# Shaping a minibinder against an archaeal PIN domain protein

A tyrosine on one of the target's helices marked this site, with a hydrophobic patch on one side and a lysine-rich stretch on the other. The target was a PIN domain-containing protein from Archaea, possibly a single domain of it, and the binder was a helical miniprotein of 93 residues. Nothing was assayed: every structure and every effect on binding was predicted by a model.

Target sequence: MIYLDANIFIYAYFKPKKGKPLSDKIKWCKEEAKKIIQKINEEENKYCISLIQLSEVVNFLKNSMSWEVLQAFIMGLISNKSVEVTEVSKMLYINAVNKMTDYNMDSNDISAYLLMKEKNIKEIYTFDQKYENLPDIICSPQIPKELI

Starting binder: SSEEEDEELKALVLALLQAVNDDPDLSDEDKEAIQVRILLILFEIVKDNIGVFFEVLPEYMDKMPPDALARRRGGGDDEMDADDRLERMLNNN

Structure prediction before any mutation:
Amino acid sequence: MIYLDANIFIYAYFKPKKGKPLSDKIKWCKEEAKKIIQKINEEENKYCISLIQLSEVVNFLKNSMSWEVLQAFIMGLISNKSVEVTEVSKMLYINAVNKMTDYNMDSNDISAYLLMKEKNIKEIYTFDQKYENLPDIICSPQIPKELI
Amino acid sequence: SSEEEDEELKALVLALLQAVNDDPDLSDEDKEAIQVRILLILFEIVKDNIGVFFEVLPEYMDKMPPDALARRRGGGDDEMDADDRLERMLNNN
């Protein structure tokens, strides 16, 4: 089982401004995110995302998707047999808040990590390099050093 | 095979979306309204194999919806482009 960070969906589905070239880093992240979407659709693995990360996806994409398309996208994701969309308990979130200063991460990111530990999930798909410092998990894709 | 059928459906839907996008007689609002309808019809057709919808949608979002029409919320504006927001989010930690 692989955990999905919100930025996988955000990079895959964000609307670029017409006529504005994307930076090489953003292009690379967008293309890698699309490859991950294809992997999810192959249904060879199981994936997990919490409602907290899903809320981040909604908050970002609502600026460029109509409500109807965003609704279809989110309902499509929730109904996907390969994707478990999970709740986050109040206690797990309180634990995440209590760790913000120690981890130098926000509670949304820490809640993902704590949920991974609870479910024994060892891998996260994310472009956020902060997850690389967390013990006992593997982060991918790794952004090429020349693009950082 | 069903994979070949999925690829044919994706290509057909993208071609329809592109034809609407390229129509010089349609306003940006009318293009988007028609394209949203096409996407919602696709969603209903493929609900047992939602992957086709998930693979058409990013190609549509990349090239076709208007930058700044009726989707604005509250009229206030984060006029910062989505890619600039993403770059800022990755770099400001």
């Amino acid at each position: 089982m692989i955990y999905l960070d919100a930025n996988i969906f955000i990079y895959a589905y964000f609307k670029p401004k017409k006529g504005k070239p994307l930076s090489d880093k953003i292009k690379w992240c967008k293309e890698e995110a699309k490859k991950i979407i294809q992997k999810i659709n192959e249904e060879e693995n199981k994936y997990c995302i919490s409602l907290i990360q899903l809320s981040e996806v909604v908050n970002f994409l609502k600026n460029s998707m109509s409500w109807e398309v965003l609704q279809a996208f989110i309902m499509g994701l929730i109904s996907n047999k390969s994707v478990e969309v999970t709740e986050v308990s109040k206690m797990l979130y309180i634990n995440a808040v209590n760790k913000m200063t120690d981890y130098n991460m926000d509670s949304n990111d820490i809640s993902a990590y704590l949920l991974m530990k609870e479910k024994n999930i060892k891998e996260i798909y994310t472009f956020d390099q902060k997850y690389e410092n967390l013990p006992d998990i593997i982060c991918s894709p790794q952004i090429p050093k020349e693009l950082i | 095979s069903s994979e070949e059928e999925d690829e044919e459906l994706k290509a057909l839907v993208l071609a329809l979306l592109q034809a609407v996008n390229d129509d010089p007689d349609l306003s940006d609002e009318d293009k988007e309204a028609i394209q949203v309808r096409i996407l919602l019809i696709l969603f209903e057709i493929v609900k047992d194999n939602i992957g086709v919808f998930f693979e058409v949608l990013p190609e549509y979002m990349d090239k076709m919806p208007p930058d700044a029409l009726a989707r604005r919320r509250g009229g206030g504006d984060d006029e910062m482009d989505a890619d600039d927001r993403l770059e800022r989010m990755l770099n400001n930690n």

At the start, the binder's helix 3 laid Phe54, Leu57 and Pro58 against that tyrosine, the target's Tyr13. Helix 5 covered the target's Phe14 and Phe60, while acidic side chains met its lysines. Each step changed the best design so far, and the residues replaced were always the binder's.

## The helices and the lysine-rich loop

The first step put leucine in place of Phe53, histidine in place of Leu57 and tryptophan in place of Asp83. The modelled binder was likely far looser than the starting design. In helix 3, Phe53 had rested on the target's Ala72 and Phe73, and Leu57 on its Tyr13, Met65, Val69 and Phe73. Asp83, in helix 5, had paired with the target's Lys20. No reliable bound arrangement emerged, so new contacts could not be read, though a polar histidine plausibly suited that oily patch poorly.

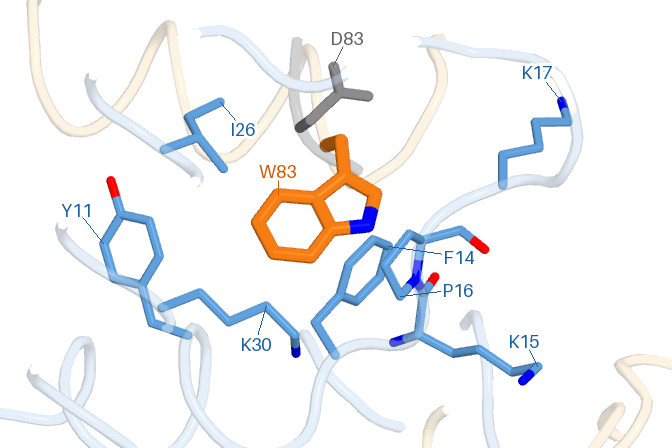
Tryptophan in place of Asp83 near the target's Phe14 and Lys17, with the old side chain gray, the new one orange and target residues blue. Only one of the repeated predictions is pictured each time, with dashes for its possible hydrogen bonds; some don't hold up in repeat predictions, and the text doesn't count them.

With aspartate in place of Glu59 and proline in place of Glu87, predicted recognition of the target was far poorer. Position 59 kept its salt bridge to the target's Lys34. Position 87 lost only a glancing contact, but the binder's Asp81 and Asp83 both let go of the target's Lys20. Proline cannot donate a backbone hydrogen bond, so it may have distorted helix 5.

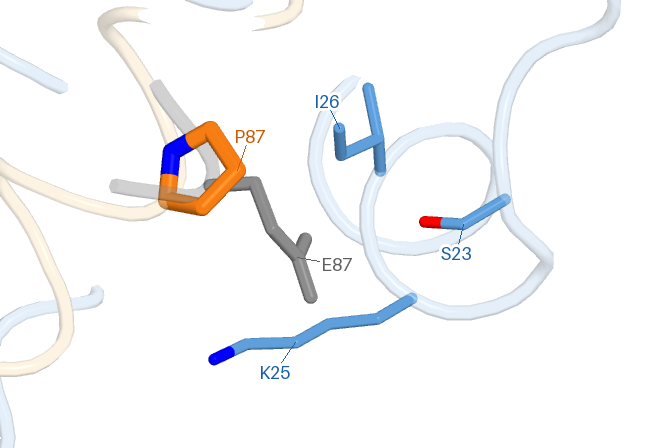
Proline in place of Glu87, with the target's Ser23, Lys25 and Ile26.

Valine in place of Glu55, together with asparagine in place of Asp67, was a predicted loser for binding. Glu55, in helix 3, had hydrogen-bonded to the target's Asn41, which valine merely brushed. In the following loop, Asp67 had formed a salt bridge with the target's Lys15 and touched its Lys17 and Lys18. Asparagine kept just a hydrogen bond to Lys15, suggesting that the charge mattered.

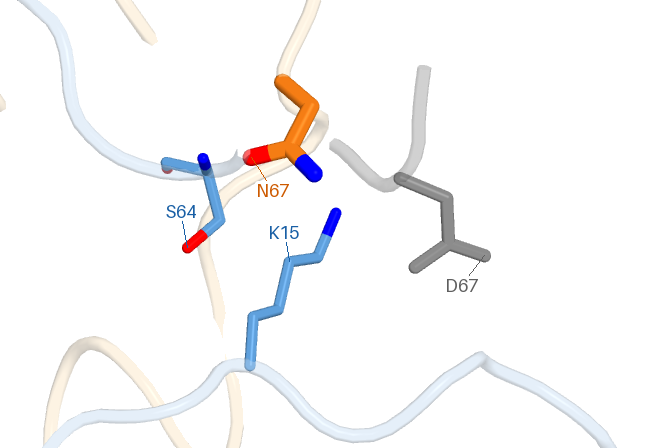
Asparagine in place of Asp67 near the target's Lys15 and Ser64, with the old binder laid onto the new pose.

Next came leucine in place of Met64, histidine in place of Arg71 and histidine in place of Asn93. Computed binding deteriorated. Loop position 64 lost its backbone hydrogen bond to the target's Lys18. Arg71, in helix 4, had reached the target's Met65 and Ser66, where the shorter histidine made no lasting contact. The terminal His93 settled against the target's Lys130, apparently too little compensation.

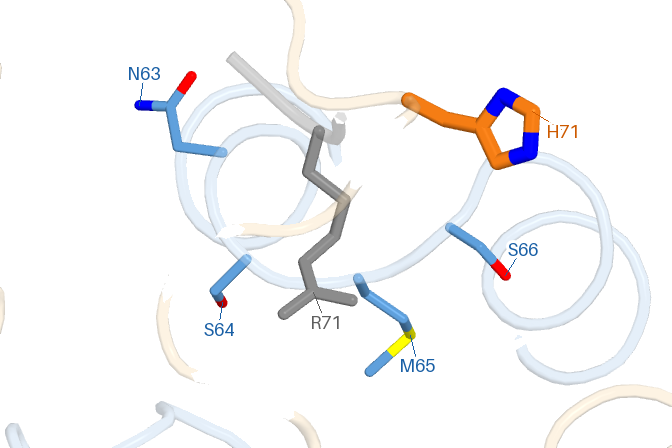
Histidine in place of Arg71, with the target's Met65 and Ser66.

Carrying serine in place of Asp67, glutamine in place of Asp84 and aspartate in place of Asn93, the modelled complex appeared less stable. Positions 67 and 84 gave up salt bridges to the target's Lys15 and Lys20, respectively, while Asp93 came close to its Asp106 and Asp128. Both lost attraction and new repulsion could have contributed.

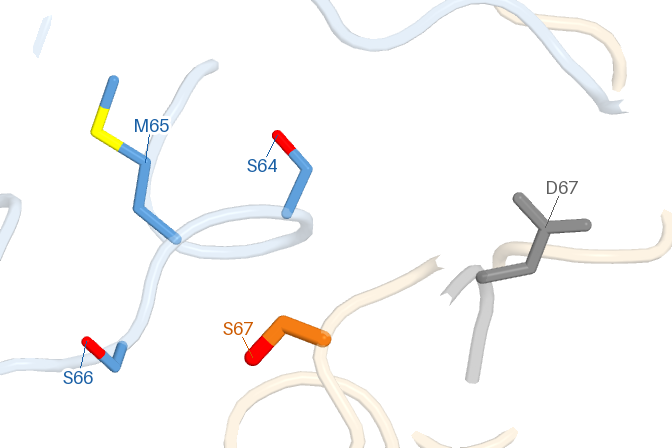
Serine in place of Asp67 near the target's Ser64, Met65 and Ser66, with the old binder laid onto the new pose.

## Around the target's Tyr13 and Ser64

With methionine in place of Pro58 and valine in place of Leu69, predicted binding got better. Pro58 had touched only the target's Tyr13, whereas methionine also reached Ala12, Lys34 and Ile37. Its long, flexible side chain probably filled unused space, and removing proline may have steadied helix 3. Position 69, in helix 4, had no lasting target contact either way, though its share could not be separated. Both replacements were carried forward.

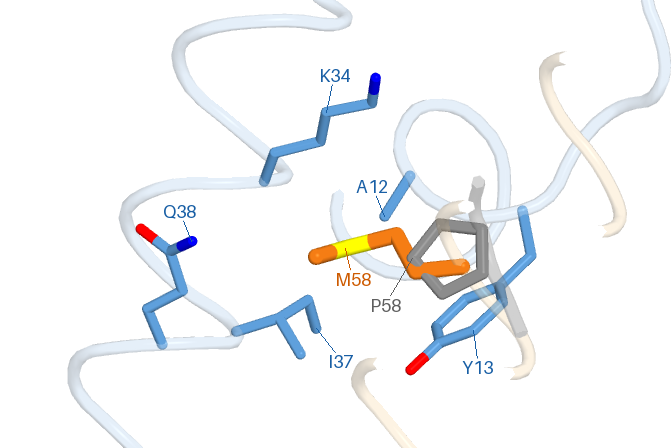
Methionine in place of Pro58, among the target's Ala12, Tyr13, Lys34 and Ile37.

The following step put tyrosine in place of Phe43, threonine in place of Pro66 and methionine in place of Leu90. The modelled binder was likely tighter than the best design so far. In helix 2, position 43 stayed on the target's Ala72, and loop position 66 still only grazed its Lys15. In helix 5, position 90 traded the target's Tyr11 and Lys25 for Phe127, an aromatic partner well suited to methionine. The binder's Met61 also gained the target's Tyr13, and the binder's Val69 gained Ser64 and Met65. No single replacement could be credited, and all three were kept.

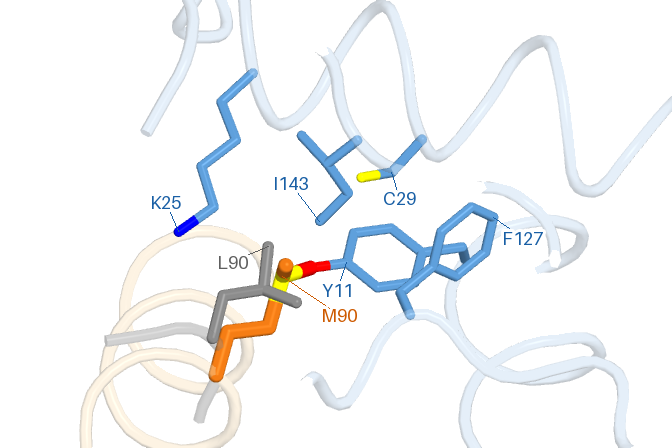
Methionine in place of Leu90, with the target's Tyr11, Lys25 and Phe127.

In the variant with glutamine in place of Ile50, leucine in place of Val69 and leucine in place of Arg85, computed recognition was poorer. Ile50, in helix 3, had leaned on the target's Gly76 and Asn80; glutamine exchanged Asn80 for a hydrogen bond to Ser79. Leu69 lost the target's Ser66, while position 85 stayed on its Phe60. The new polar bond may not have repaid the lost packing.

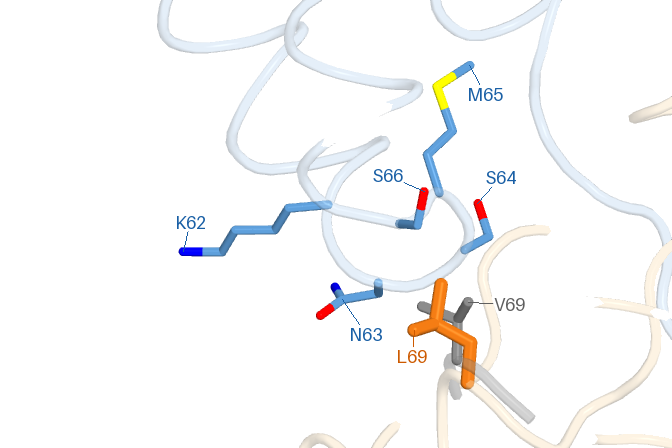
Leucine in place of Val69, with the target's Ser64, Met65 and Ser66.

Lysine in place of Arg71, with leucine in place of Gly75, was predicted to be about neutral for binding and was not kept. Position 71 now had no lasting target contact with either side chain. Leu75, in a loop, touched the target's Asn63, but the binder's Glu79 exchanged its hydrogen bond to that residue for one through the backbone. Gains and losses seemed to cancel.

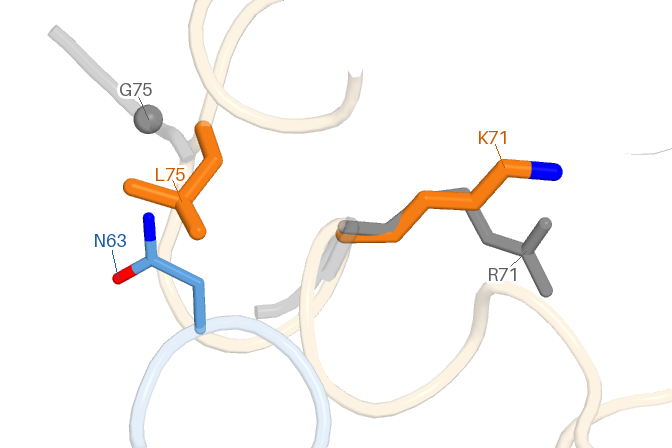
Leucine in place of Gly75 and lysine in place of Arg71 near the target's Asn63, with the old binder laid onto the new pose.

## The charged edge

With tyrosine in place of Asp62 and glutamine in place of Pro65, modelled binding deteriorated. Asp62, in helix 3, had formed salt bridges with the target's Lys30 and Lys34. Tyrosine lay against Pro16, Leu22 and Lys30 instead, while position 65 stayed on the target's Lys15. Added bulk seemed a poor substitute for charge.

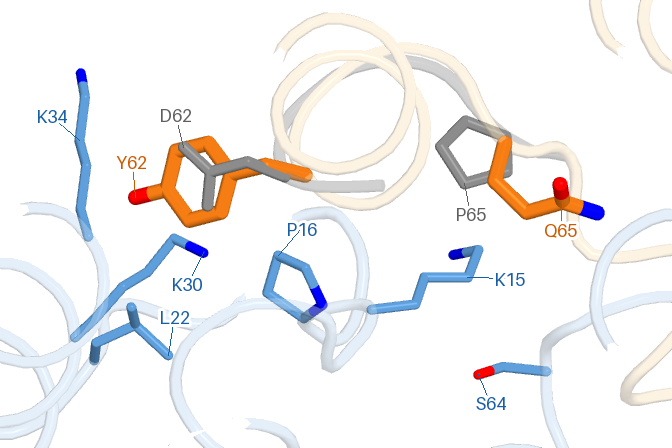
Tyrosine in place of Asp62 and glutamine in place of Pro65, with the target's Lys15, Pro16, Leu22, Lys30 and Lys34.

Carrying aspartate in place of Glu32, methionine in place of Tyr43 and isoleucine in place of Asp67, the predicted complex appeared far less stable. In helix 2, position 32 lost a faint touch on the target's Ser66, and Met43 retained its Ala72. Ile67 rested on the target's Lys15 but could not pair with its charge, a plausible cost. The binder's Met61 also lost the target's Tyr13, and its Val69 lost Ser64 and Met65.

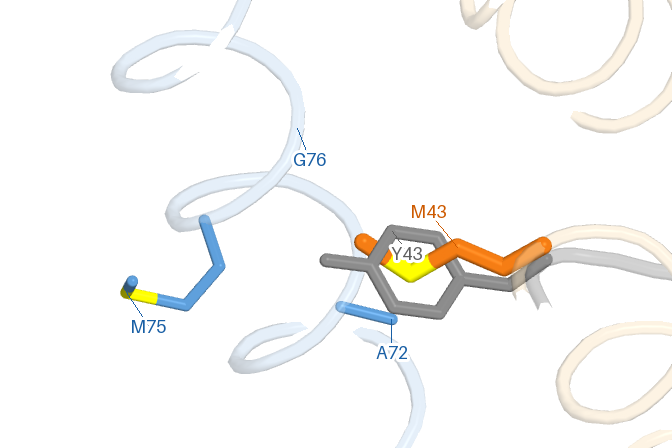
Methionine in place of Tyr43, with the target's Ala72, Met75 and Gly76.

## Helix 5 and the aromatic patch

When it came to tyrosine in place of Glu55, glycine in place of Asp78 and valine in place of Leu86, predicted binding stayed about where it was. Tyr55 swapped the hydrogen bond to the target's Asn41 for contact with Gln38, and loop position 78 remained free of the target. Val86 lost the target's Ile10 but kept Tyr11, Phe14 and Phe60, which may have sufficed. The variant was set aside.

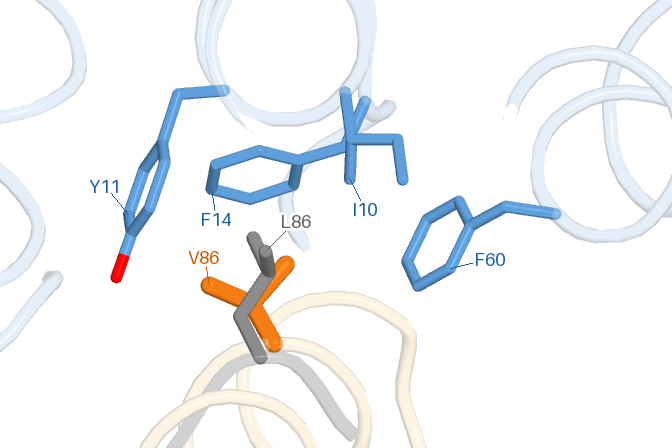
Valine in place of Leu86, with the target's Ile10, Tyr11, Phe14 and Phe60.

With serine in place of Ala70 and serine in place of Asp83, the modelled binder was likely on par with the best design so far, which stayed unchanged. Ser70, in helix 4, hydrogen-bonded to the backbone of the target's Asn63. Ser83 lost the salt bridge to Lys20 and only skimmed Phe14 and Leu22. Either the new bond compensated or Asp83 contributed little.

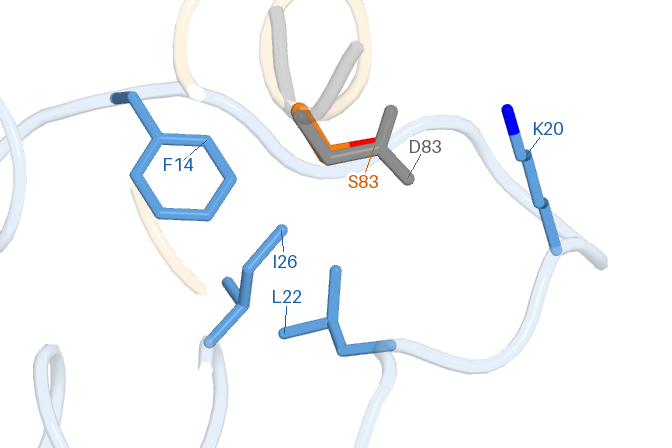
Serine in place of Asp83, with the target's Phe14, Lys20, Leu22 and Ile26.

In the variant with leucine in place of Glu55, isoleucine in place of Val69 and tyrosine in place of Leu86, computed recognition was poorer. Leu55 traded the target's Asn41 for Gln38, much as tyrosine had, and Ile69 kept valine's partners. Tyr86 exchanged the target's Phe14 for Ile26, while the binder's Asp81 and Asp83 lost salt bridges to Lys17 and Lys20, respectively. The larger ring may have nudged helix 5 aside.

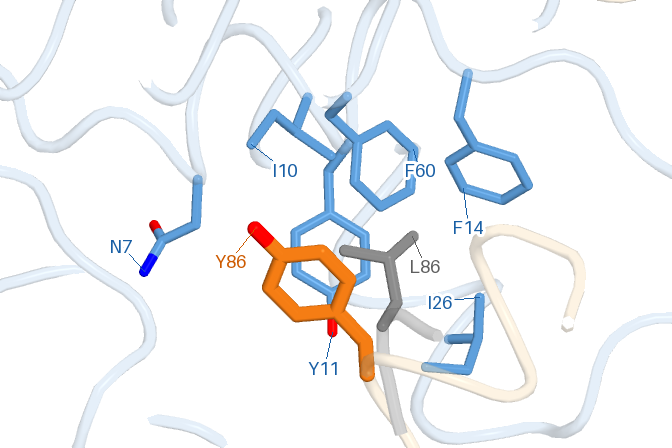
Tyrosine in place of Leu86, with the target's Tyr11, Phe14, Ile26 and Phe60.

## Helix 3 and the loops

Methionine in place of Ile50, with isoleucine in place of Pro65, was a predicted loser for binding. Met50 kept the target's Gly76 but, like glutamine earlier, lost Asn80. Ile65 still touched the target's Lys15. These modest changes explained little, though proline's rigidity may have helped shape the loop.

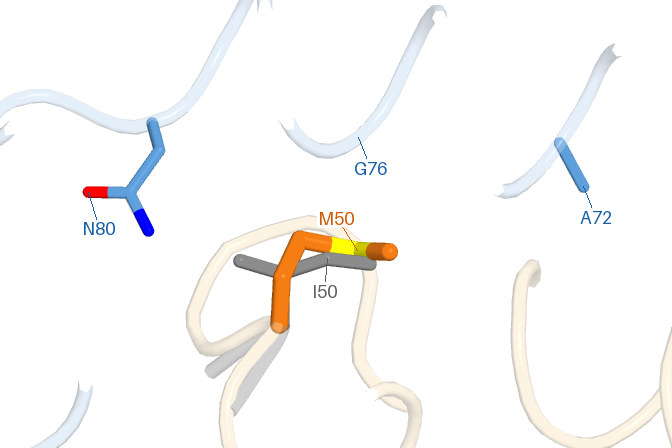
Methionine in place of Ile50, with the target's Ala72, Gly76 and Asn80.

Then came arginine in place of Gly51, methionine in place of Asp62 and tyrosine in place of Pro65. Computed binding deteriorated sharply. Gly51's backbone had hydrogen-bonded to the target's Asn41, Asp62 had paired with Lys30 and Lys34, and Pro65 had touched Lys15. The model could not place this variant with confidence, so crowding at position 51 and lost charge at 62 remained conjectures.

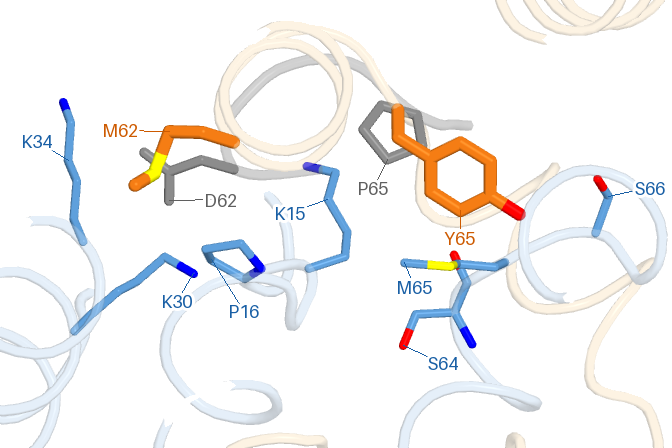
Methionine in place of Asp62 and tyrosine in place of Pro65, with the target's Lys15, Lys30 and Lys34.

Carrying tyrosine in place of Asp62 and methionine in place of Glu79, the modelled complex appeared less stable. Tyr62 again exchanged the salt bridges for contact with the target's Pro16 and Leu22, and loop residue Met79 lost the hydrogen bond to its Asn63. Tyr62 had now fared worse with different companions, pointing to the aspartate's value without isolating it.

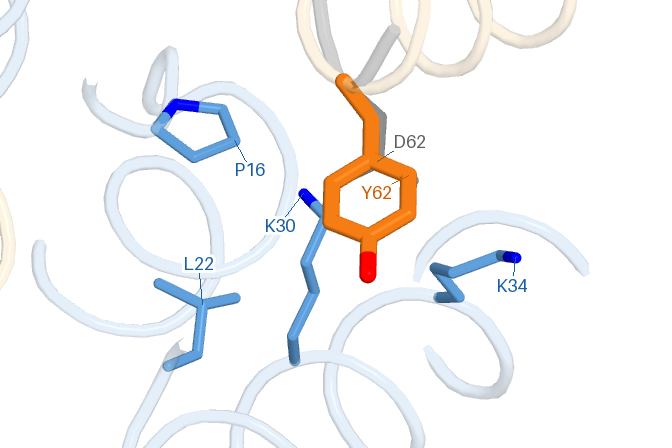
Tyrosine in place of Asp62, with the target's Pro16, Leu22, Lys30 and Lys34.

## What this target wants from a binder

The best design overall carried Tyr43, Met58, Thr66, Val69 and Met90. It had a confidently modelled interface and was predicted to bind better than the start.

Final binder: SSEEEDEELKALVLALLQAVNDDPDLSDEDKEAIQVRILLILYEIVKDNIGVFFEVLMEYMDKMPTDAVARRRGGGDDEMDADDRLERMMNNN

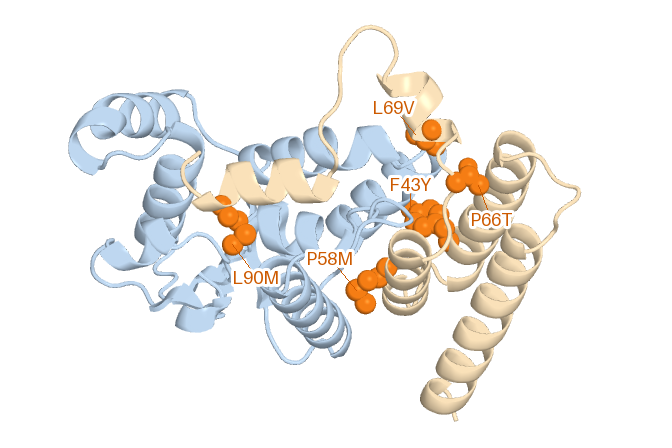
The whole final complex, with the target pale blue, the binder pale orange and side chains that differ from the start as orange spheres.

The predictions favored hydrophobic side chains around the target's Tyr13 and Phe73, supplied by the binder's Phe54, Leu57, Met58 and Met61, with Ile50 and Val69 on the flanks. On helix 5, they favored leucine or valine at position 86 against the target's Tyr11, Phe14 and Phe60, and the best design placed Met90 against its Phe127.

At the charged edge, they favored aspartate at binder position 62, facing the target's Lys30 and Lys34, and at 67, facing Lys15. Every variant that replaced either one fared worse, whereas Asp83 could give way to serine alongside Ser70.

The predictions argued against proline within helix 5, tyrosine at position 86, giving up Pro65, and a terminal acid near the target's aspartates. Because replacements always came in groups, each of these preferences remained an inference.